# A minibinder for a Pedobacter N-acetyltransferase

A tryptophan, flanked by a serine and an aspartate in a loop, was the most distinctive residue of this site. Just beyond it ran a short helix that mixed charged and hydrophobic side chains. Both belonged to a RimJ/RimL family N-acetyltransferase from Pedobacter cryoconitis, the target for a 69-residue helical minibinder.

Target sequence: MKIEFVPEINYPGIYFRQLEKEDLQSWYSYLSIKEVYQDTSWDLSSVKDLDVLYQEYISADKDSAVRLAVIDKAANKLIGTIGFHTISTLNKSAEIAYDLSPDYWGKGIAPAICKAITSWGFSRLGLVRIQATVLETNSRSEKVLVKCGYTYEGLLKSYRTVRGTPGNFKMYAKLVETSVKLMD

Starting binder: MIERLTPEEQRLFIRFVRRRAEANGTDSSELEASYAARLKGAPGDTEDVPFEDEEALAAFQRFRNLRGQ

Predicted structure:
Amino acid sequence: MKIEFVPEINYPGIYFRQLEKEDLQSWYSYLSIKEVYQDTSWDLSSVKDLDVLYQEYISADKDSAVRLAVIDKAANKLIGTIGFHTISTLNKSAEIAYDLSPDYWGKGIAPAICKAITSWGFSRLGLVRIQATVLETNSRSEKVLVKCGYTYEGLLKSYRTVRGTPGNFKMYAKLVETSVKLMD
Amino acid sequence: MIERLTPEEQRLFIRFVRRRAEANGTDSSELEASYAARLKGAPGDTEDVPFEDEEALAAFQRFRNLRGQ
């Protein structure tokens, strides 16, 4: 999904921009680190696997995935990505996914980018539901979702194949805040 | 990753990649060649099998579901 503007991040020196083809090598370089992918469903063989996903990010299709680059301004460096996939304009729902370079973990960046894109998804994309599916062992992403006000909905047994083996995923969701007068 | 798809899904997926690139105004030939090399003998042995766009989309969605999000 091509976008005309990006949300602001409430974190000094970190900003979003649209992901670019030139980012794919830097993105692959930290996604290929075992510590980064081992608790996710990533199964990358080369940077070409990201190029397939990038074709979705530049699509004019309104249901195509969006992925924003997370930039450290001082270093002029790609440090993460965040976005939505499995977008349904009919149901006004999407699934959030993010990744962050391990050099930037434990600094509060992941909660900040998650909060920013979540608010943007509700206000700008008109979403009513944002969900996340988190591999059962991915306690780091689970903590980020809880900090961002996502609610646990259940365990999805054998939901996806993780590098050749079925994996269990936790479903988290956040719903758009509605007015106090929902009753008509 | 593509290797976990069925041979039919692999062919449909590669044709979807081509059609998506065409719609985007981008060249997919290098990407297609990379996947053909990984699959040795299946997609490089292209059969021109008629298919509906829905089948190609379904193969891409299965491929995408095999990736981290």

All structures and effects described here came from computational prediction, and none was confirmed by experiment. Each mutant was built on the working design, the best one up to that point, and compared with it.

## The binder's helices and termini

The change S34D, in the binder's second helix, left predicted binding about where it was. It added a negative charge to a small polar position, but neither the starting design nor the mutant could be placed reliably on the target, so there were no contacts to interpret. Ser34 stayed.

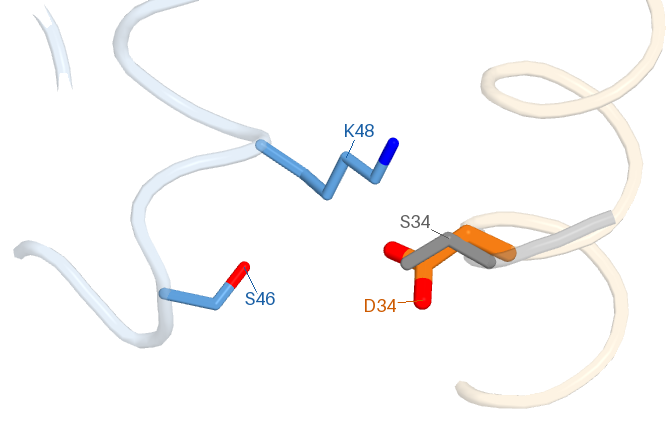
S34D near target Ser46 and Lys48, with the old side chain in gray, the new one in orange and target residues in blue. Dashes in these pictures mark polar contacts in a single prediction; only those that persist from model to model count as bonds in the text.

R20G and N24T in the first helix, with Q69W at the C-terminus, were predicted to impair binding. Glycine and threonine both tend to weaken a helix, which may have mattered. The placement remained uncertain, however, and the set was dropped with no clear cause.

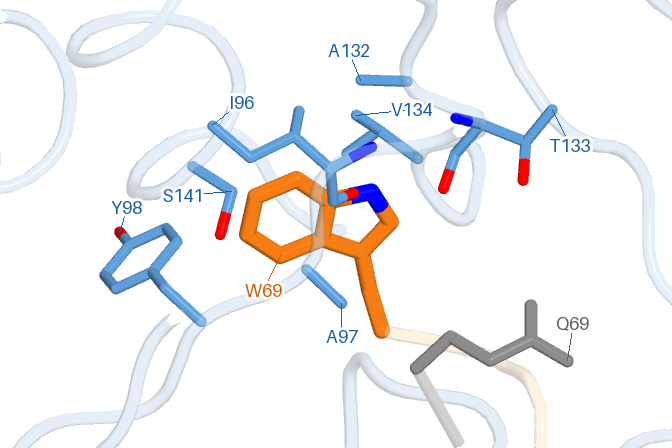
Q69W, with target residues including Ile96, Ala97, Tyr98 and Val134.

A mutant combining R4Q, F60D and R64Y came out behind in the prediction. It removed an arginine from the N-terminal loop and another from the third helix, where it also replaced an aromatic ring with a carboxylate. No dependable binding mode emerged to show which change was costly, and none was kept.

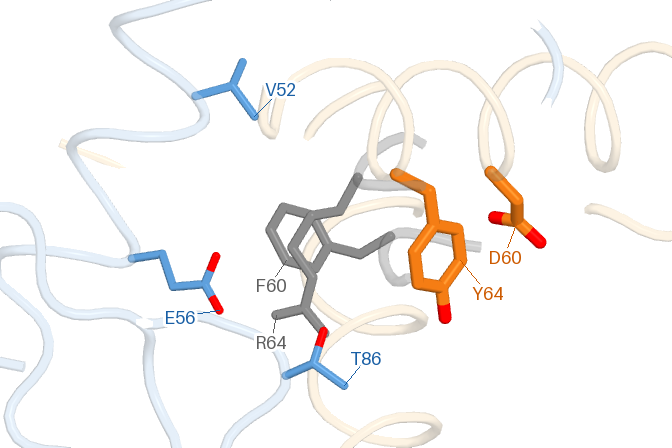
R64Y and F60D, with target Val52, Glu56 and Thr86.

With R4Q, R20H and R38N together, predicted affinity decreased. Each change gave up an arginine, in the N-terminal loop, first helix and second helix respectively. A more negative binder might suit an acidic surface less well, but without a settled complex that was only a guess. The arginines were retained.

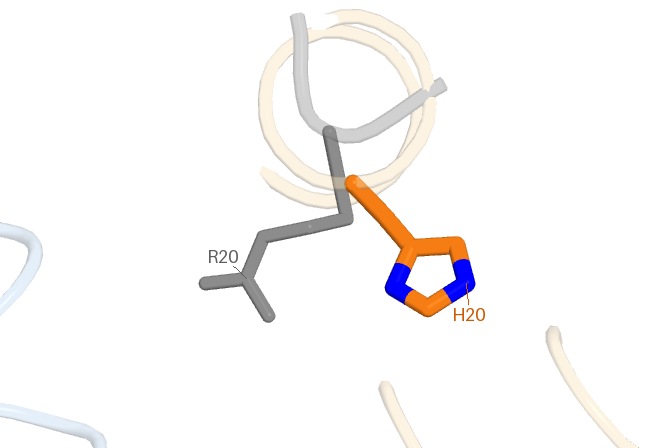
R20H, with the old binder laid onto the new pose and no target residue close enough to draw.

The predicted effect of M1Q, A21F and L66K was negative. These changes made the N-terminus polar, added bulk to the first helix and put a charge in the third. The binder's position was again unresolved, so contacts offered no explanation, and the starting sequence remained the working design.

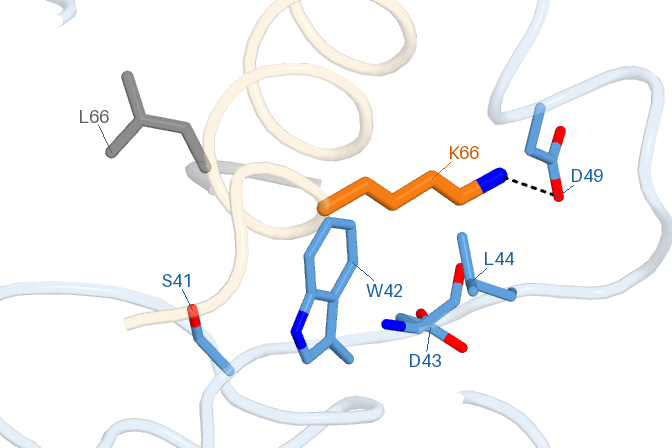
L66K beside target Ser41, Trp42, Asp43, Leu44 and Asp49, with the old binder laid onto the new pose.

## The target helix around Val52

F16W and V17I in the first helix, together with the loop change A42S, were predicted to improve binding. The binder now took a well-defined position on the target. Its Ile17 rested against target Val52, its Trp16 grazed the same residue, and its Ser42 made no lasting contact.

Binder Leu31, Phe60 and Phe63 also met Val52, so all three helices converged on one small hydrophobic side chain. The slightly larger residues at 16 and 17 plausibly helped enclose it, although their contributions were not separated. All three changes entered the working design.

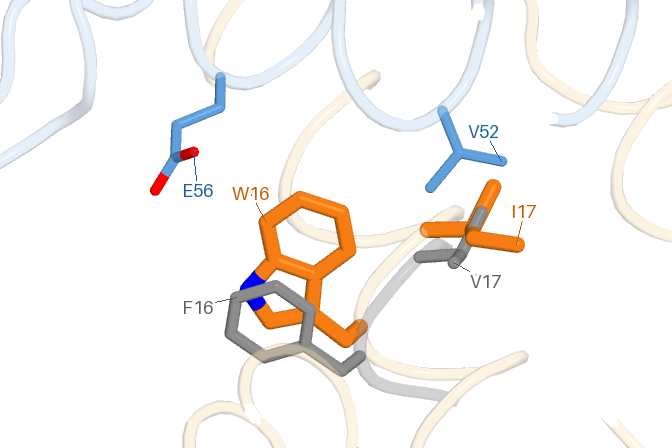
V17I and F16W, with target Val52 and Glu56.

Predicted affinity fell sharply with I17W, L31N and F63K, and the complex was no longer well defined. Beforehand, binder Ile17 had touched target Val52, Leu31 had lain against Lys48, Asp51 and Val52, and Phe63 had covered Asp49 and Val52.

The mutant thus put a much bulkier residue, a polar one and a charged one around the same valine. Crowding and the loss of hydrophobic cover were both reasonable explanations, but no single change could be blamed. The set was discarded.

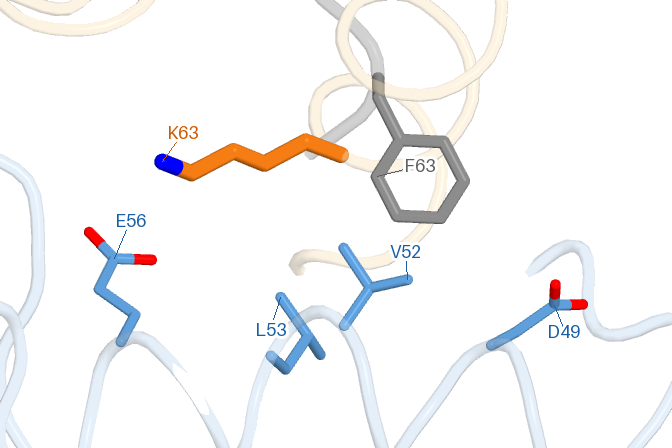
F63K, with target Asp49, Val52, Leu53 and Glu56.

The mutant carrying L31W, F60H and L66H came out far behind in the prediction. It too lacked a reliable placement. Binder Leu31 had fitted against target Lys48, Asp51 and Val52, and Phe60 had spanned Val52, Leu53 and Glu56, whereas Leu66 had only brushed Ser41, Asp43 and Thr161.

Tryptophan may have been too large for position 31, and histidine too polar for the hydrophobic surface under position 60. Their closer contacts made these changes likelier causes than L66H, though none was tested alone. The working design was unchanged.

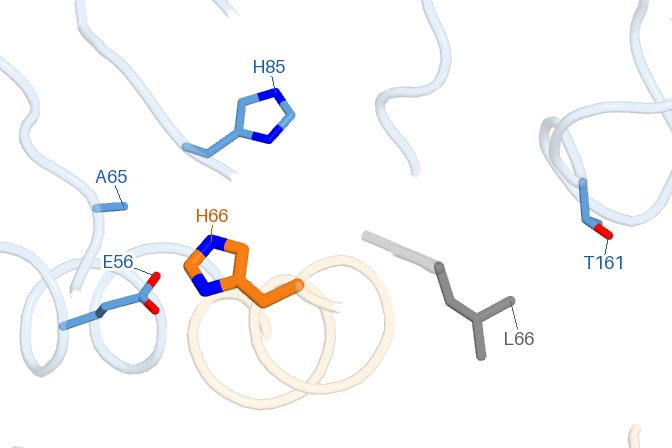
L66H with target Glu56, Ala65, His85 and Thr161, the mutant laid onto the earlier design's pose.

## The Asp43 loop and its surroundings

M1S, on its own, increased predicted affinity. The binder's N-terminal methionine had made only glancing contact with target Asp43 and Ser45, and the serine had no steady partner in this model. The gains appeared elsewhere, as hydrogen bonds from binder Tyr35 to the backbone of target Asp49 and from binder Gln69 to target His85.

Removing a long hydrophobic side chain from beside a polar loop may have let the binder settle better, but the local contacts did not account for the result. Ser1 was carried forward.

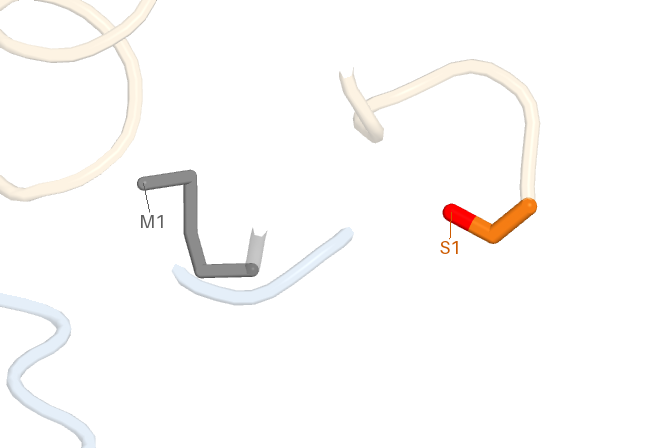
M1S, with the old binder laid onto the new pose and no target residue near enough to draw.

For F13L in the first helix, with L57R and R67V in the third, the predicted effect was strongly positive. Binder Leu13 touched target Val52 more lightly than the phenylalanine had, and Arg57 just reached target Asp63 from a position that had lacked a steady contact. Val67 gave up the arginine's salt bridge with target Asp49, but kept the backbone-to-backbone hydrogen bond with Asp43, still lay against Asp49 and now met Leu53.

Elsewhere, binder Ser1 formed hydrogen bonds with target Asp43 and Ser45, and Trp16 settled against target Gln55, while the bond from Gln69 to His85 disappeared. The salt bridge was evidently dispensable in this combination, perhaps because a compact hydrophobic residue suited the space beside Leu53. The credit belonged to the set as a whole, which was adopted.

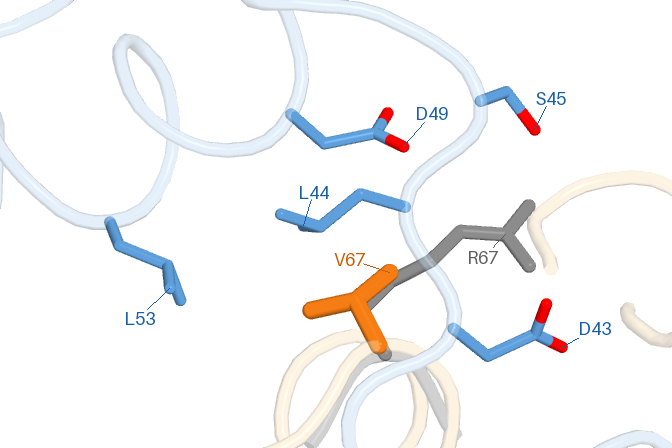
R67V, with target Asp43, Leu44, Ser45, Asp49 and Leu53.

P7K, early in the first helix, made no appreciable difference to predicted binding. Neither proline nor lysine held a contact with the target, consistent with a position outside the interface. Binder Arg4 came to rest against target Arg163 with no evident benefit, and Pro7 was retained.

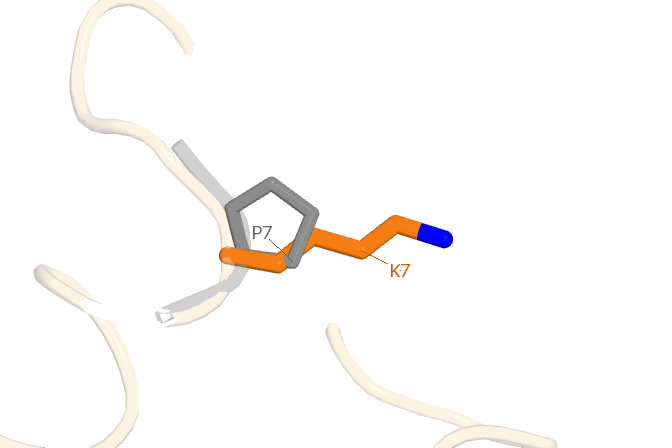
P7K, with no target residue within drawing range.

F60M, L66N and V67L, all in the third helix, were predicted to impair binding severely. Binder Met60 still reached target Val52 and Glu56 but lost Leu53, as did the unchanged Phe63. Asn66 grazed only Asp43, where leucine had also grazed Ser41, and Leu67 kept the same partners as valine.

New contacts appeared from binder Ser1 to the target's Asp43 backbone, from Arg4 to Arg163 and from Gln69 to Trp42, but they did not compensate. Poorer coverage of Leu53 was one possible cause, although the contact differences were modest for so large a drop. The mutant was set aside.

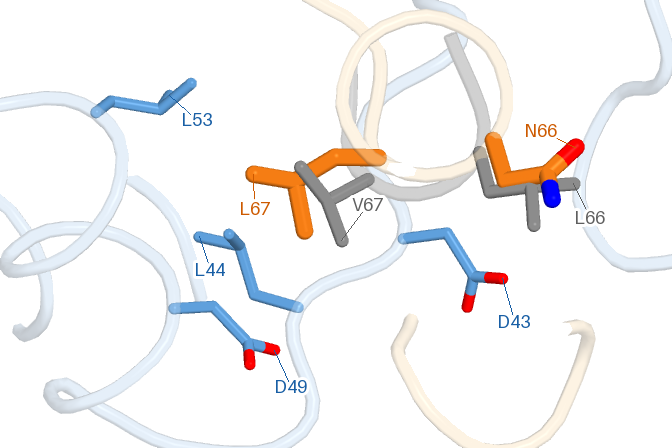
V67L and L66N, with target Asp43, Leu44, Asp49 and Leu53.

## The outer surface and the rim near Gln55 and Glu56

E8R, S29T and Q61L, one change in each helix, came out ahead in the prediction. None of these positions had a steady target contact before or after, so the interface did not explain the gain. An indirect effect through net charge or helix stability was possible. Binder Phe60 even lost touch with target Leu53, showing that this particular contact was not essential. The mutant became the working design.

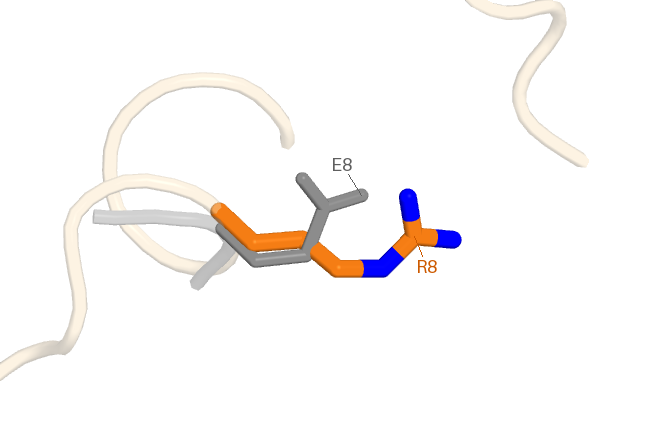
E8R, with no target residue close enough to appear.

With F60Y, predicted affinity was essentially unchanged. Binder Phe60 had lain against target Val52 and Glu56. Tyrosine preserved those contacts, reached Leu53 and added a hydrogen bond to Glu56.

The six-membered aromatic ring may have supplied most of what the position needed, with the new bond merely replacing interactions with water. That reading also fitted the poorer predictions with aspartate, histidine and methionine here, though each came with other changes. Phe60 stayed.

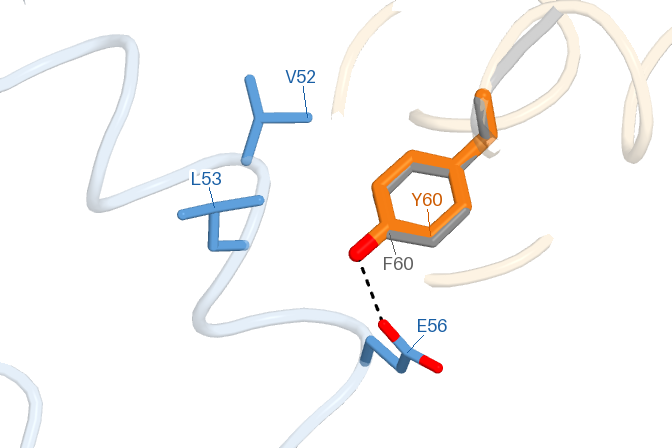
F60Y, with target Val52, Leu53 and Glu56.

N24K produced a large decrease in predicted affinity. Binder Asn24, in the first helix, had hydrogen-bonded to both the backbone and the side chain of target Gln55 while resting against Ile58. Lysine kept the Ile58 contact, lost the hydrogen bonds and brought its positive charge close to target Lys2.

Binder Thr26 also lost its hydrogen bond to Gln55, Arg20 its close fit against target Ser59, and Ser1 its bond to target Ser45. Phe60 regained Leu53, which did not offset this. As a lone change, N24K suggested that the short amide organized this polar rim in a way that a long cation could not. Asn24 was kept.

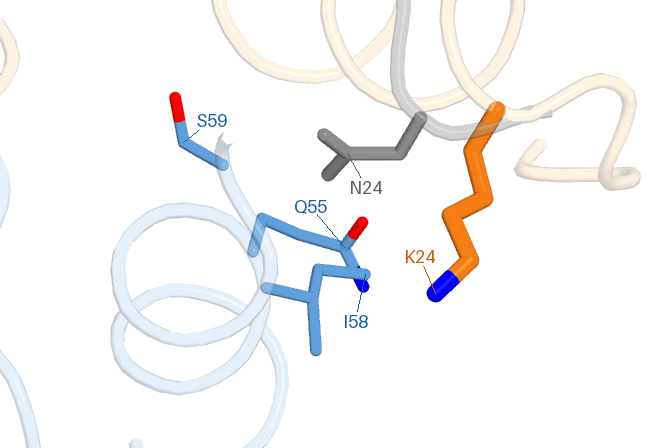
N24K, with target Gln55, Ile58 and Ser59.

## The assembled interface

The best design overall carried M1S, E8R, F13L, F16W, V17I, S29T, A42S, L57R, Q61L and R67V. It came out far ahead of the start in the prediction, and its interface was modelled with confidence.

Final binder: SIERLTPREQRLLIRWIRRRAEANGTDSTELEASYAARLKGSPGDTEDVPFEDEEARAAFLRFRNLVGQ

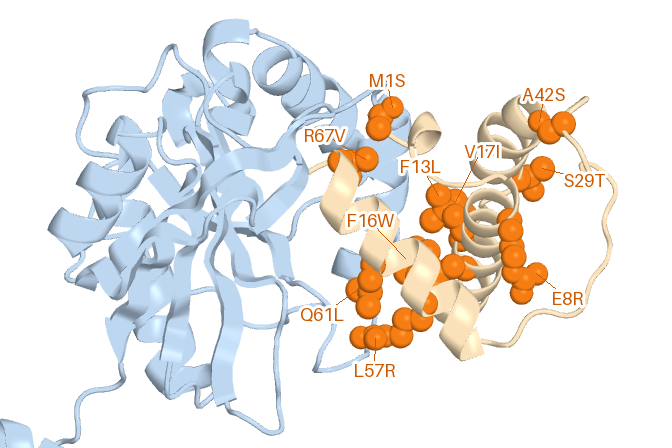
The whole final complex, with the target in pale blue, the binder in pale orange and side chains that differ from the start as orange spheres.

The predictions favored a hydrophobic enclosure around target Val52, formed by binder Ile17, Leu31, Tyr35, Phe60 and Phe63, with Trp16 alongside on Gln55 and Glu56. That meant medium-sized aliphatic residues at 17 and 31 and aromatic rings at 60 and 63, with phenylalanine or tyrosine serving about equally at 60. Position 67 carried a compact valine beside target Leu53, and its backbone bonded to Asp43.

Around this core, the favored design matched the target's polar groups. Binder Asn24 and Thr26 hydrogen-bonded to Gln55, Tyr35 to Lys48 and Asp49, Asn65 to Arg160, and a small Ser1 to Asp43 and Ser45. Binder arginines at 4, 20 and 64 formed salt bridges with target Asp43, Asp61 and Glu56, respectively.

The clearest thing to avoid was lysine at 24, close to target Lys2 and in place of the amide that held Gln55. The predictions also disfavored combinations that put tryptophan at 17 or 31, brought polar or charged residues into the Val52 enclosure, or altered 60, 66 and 67 together, although those cautions rested on grouped changes.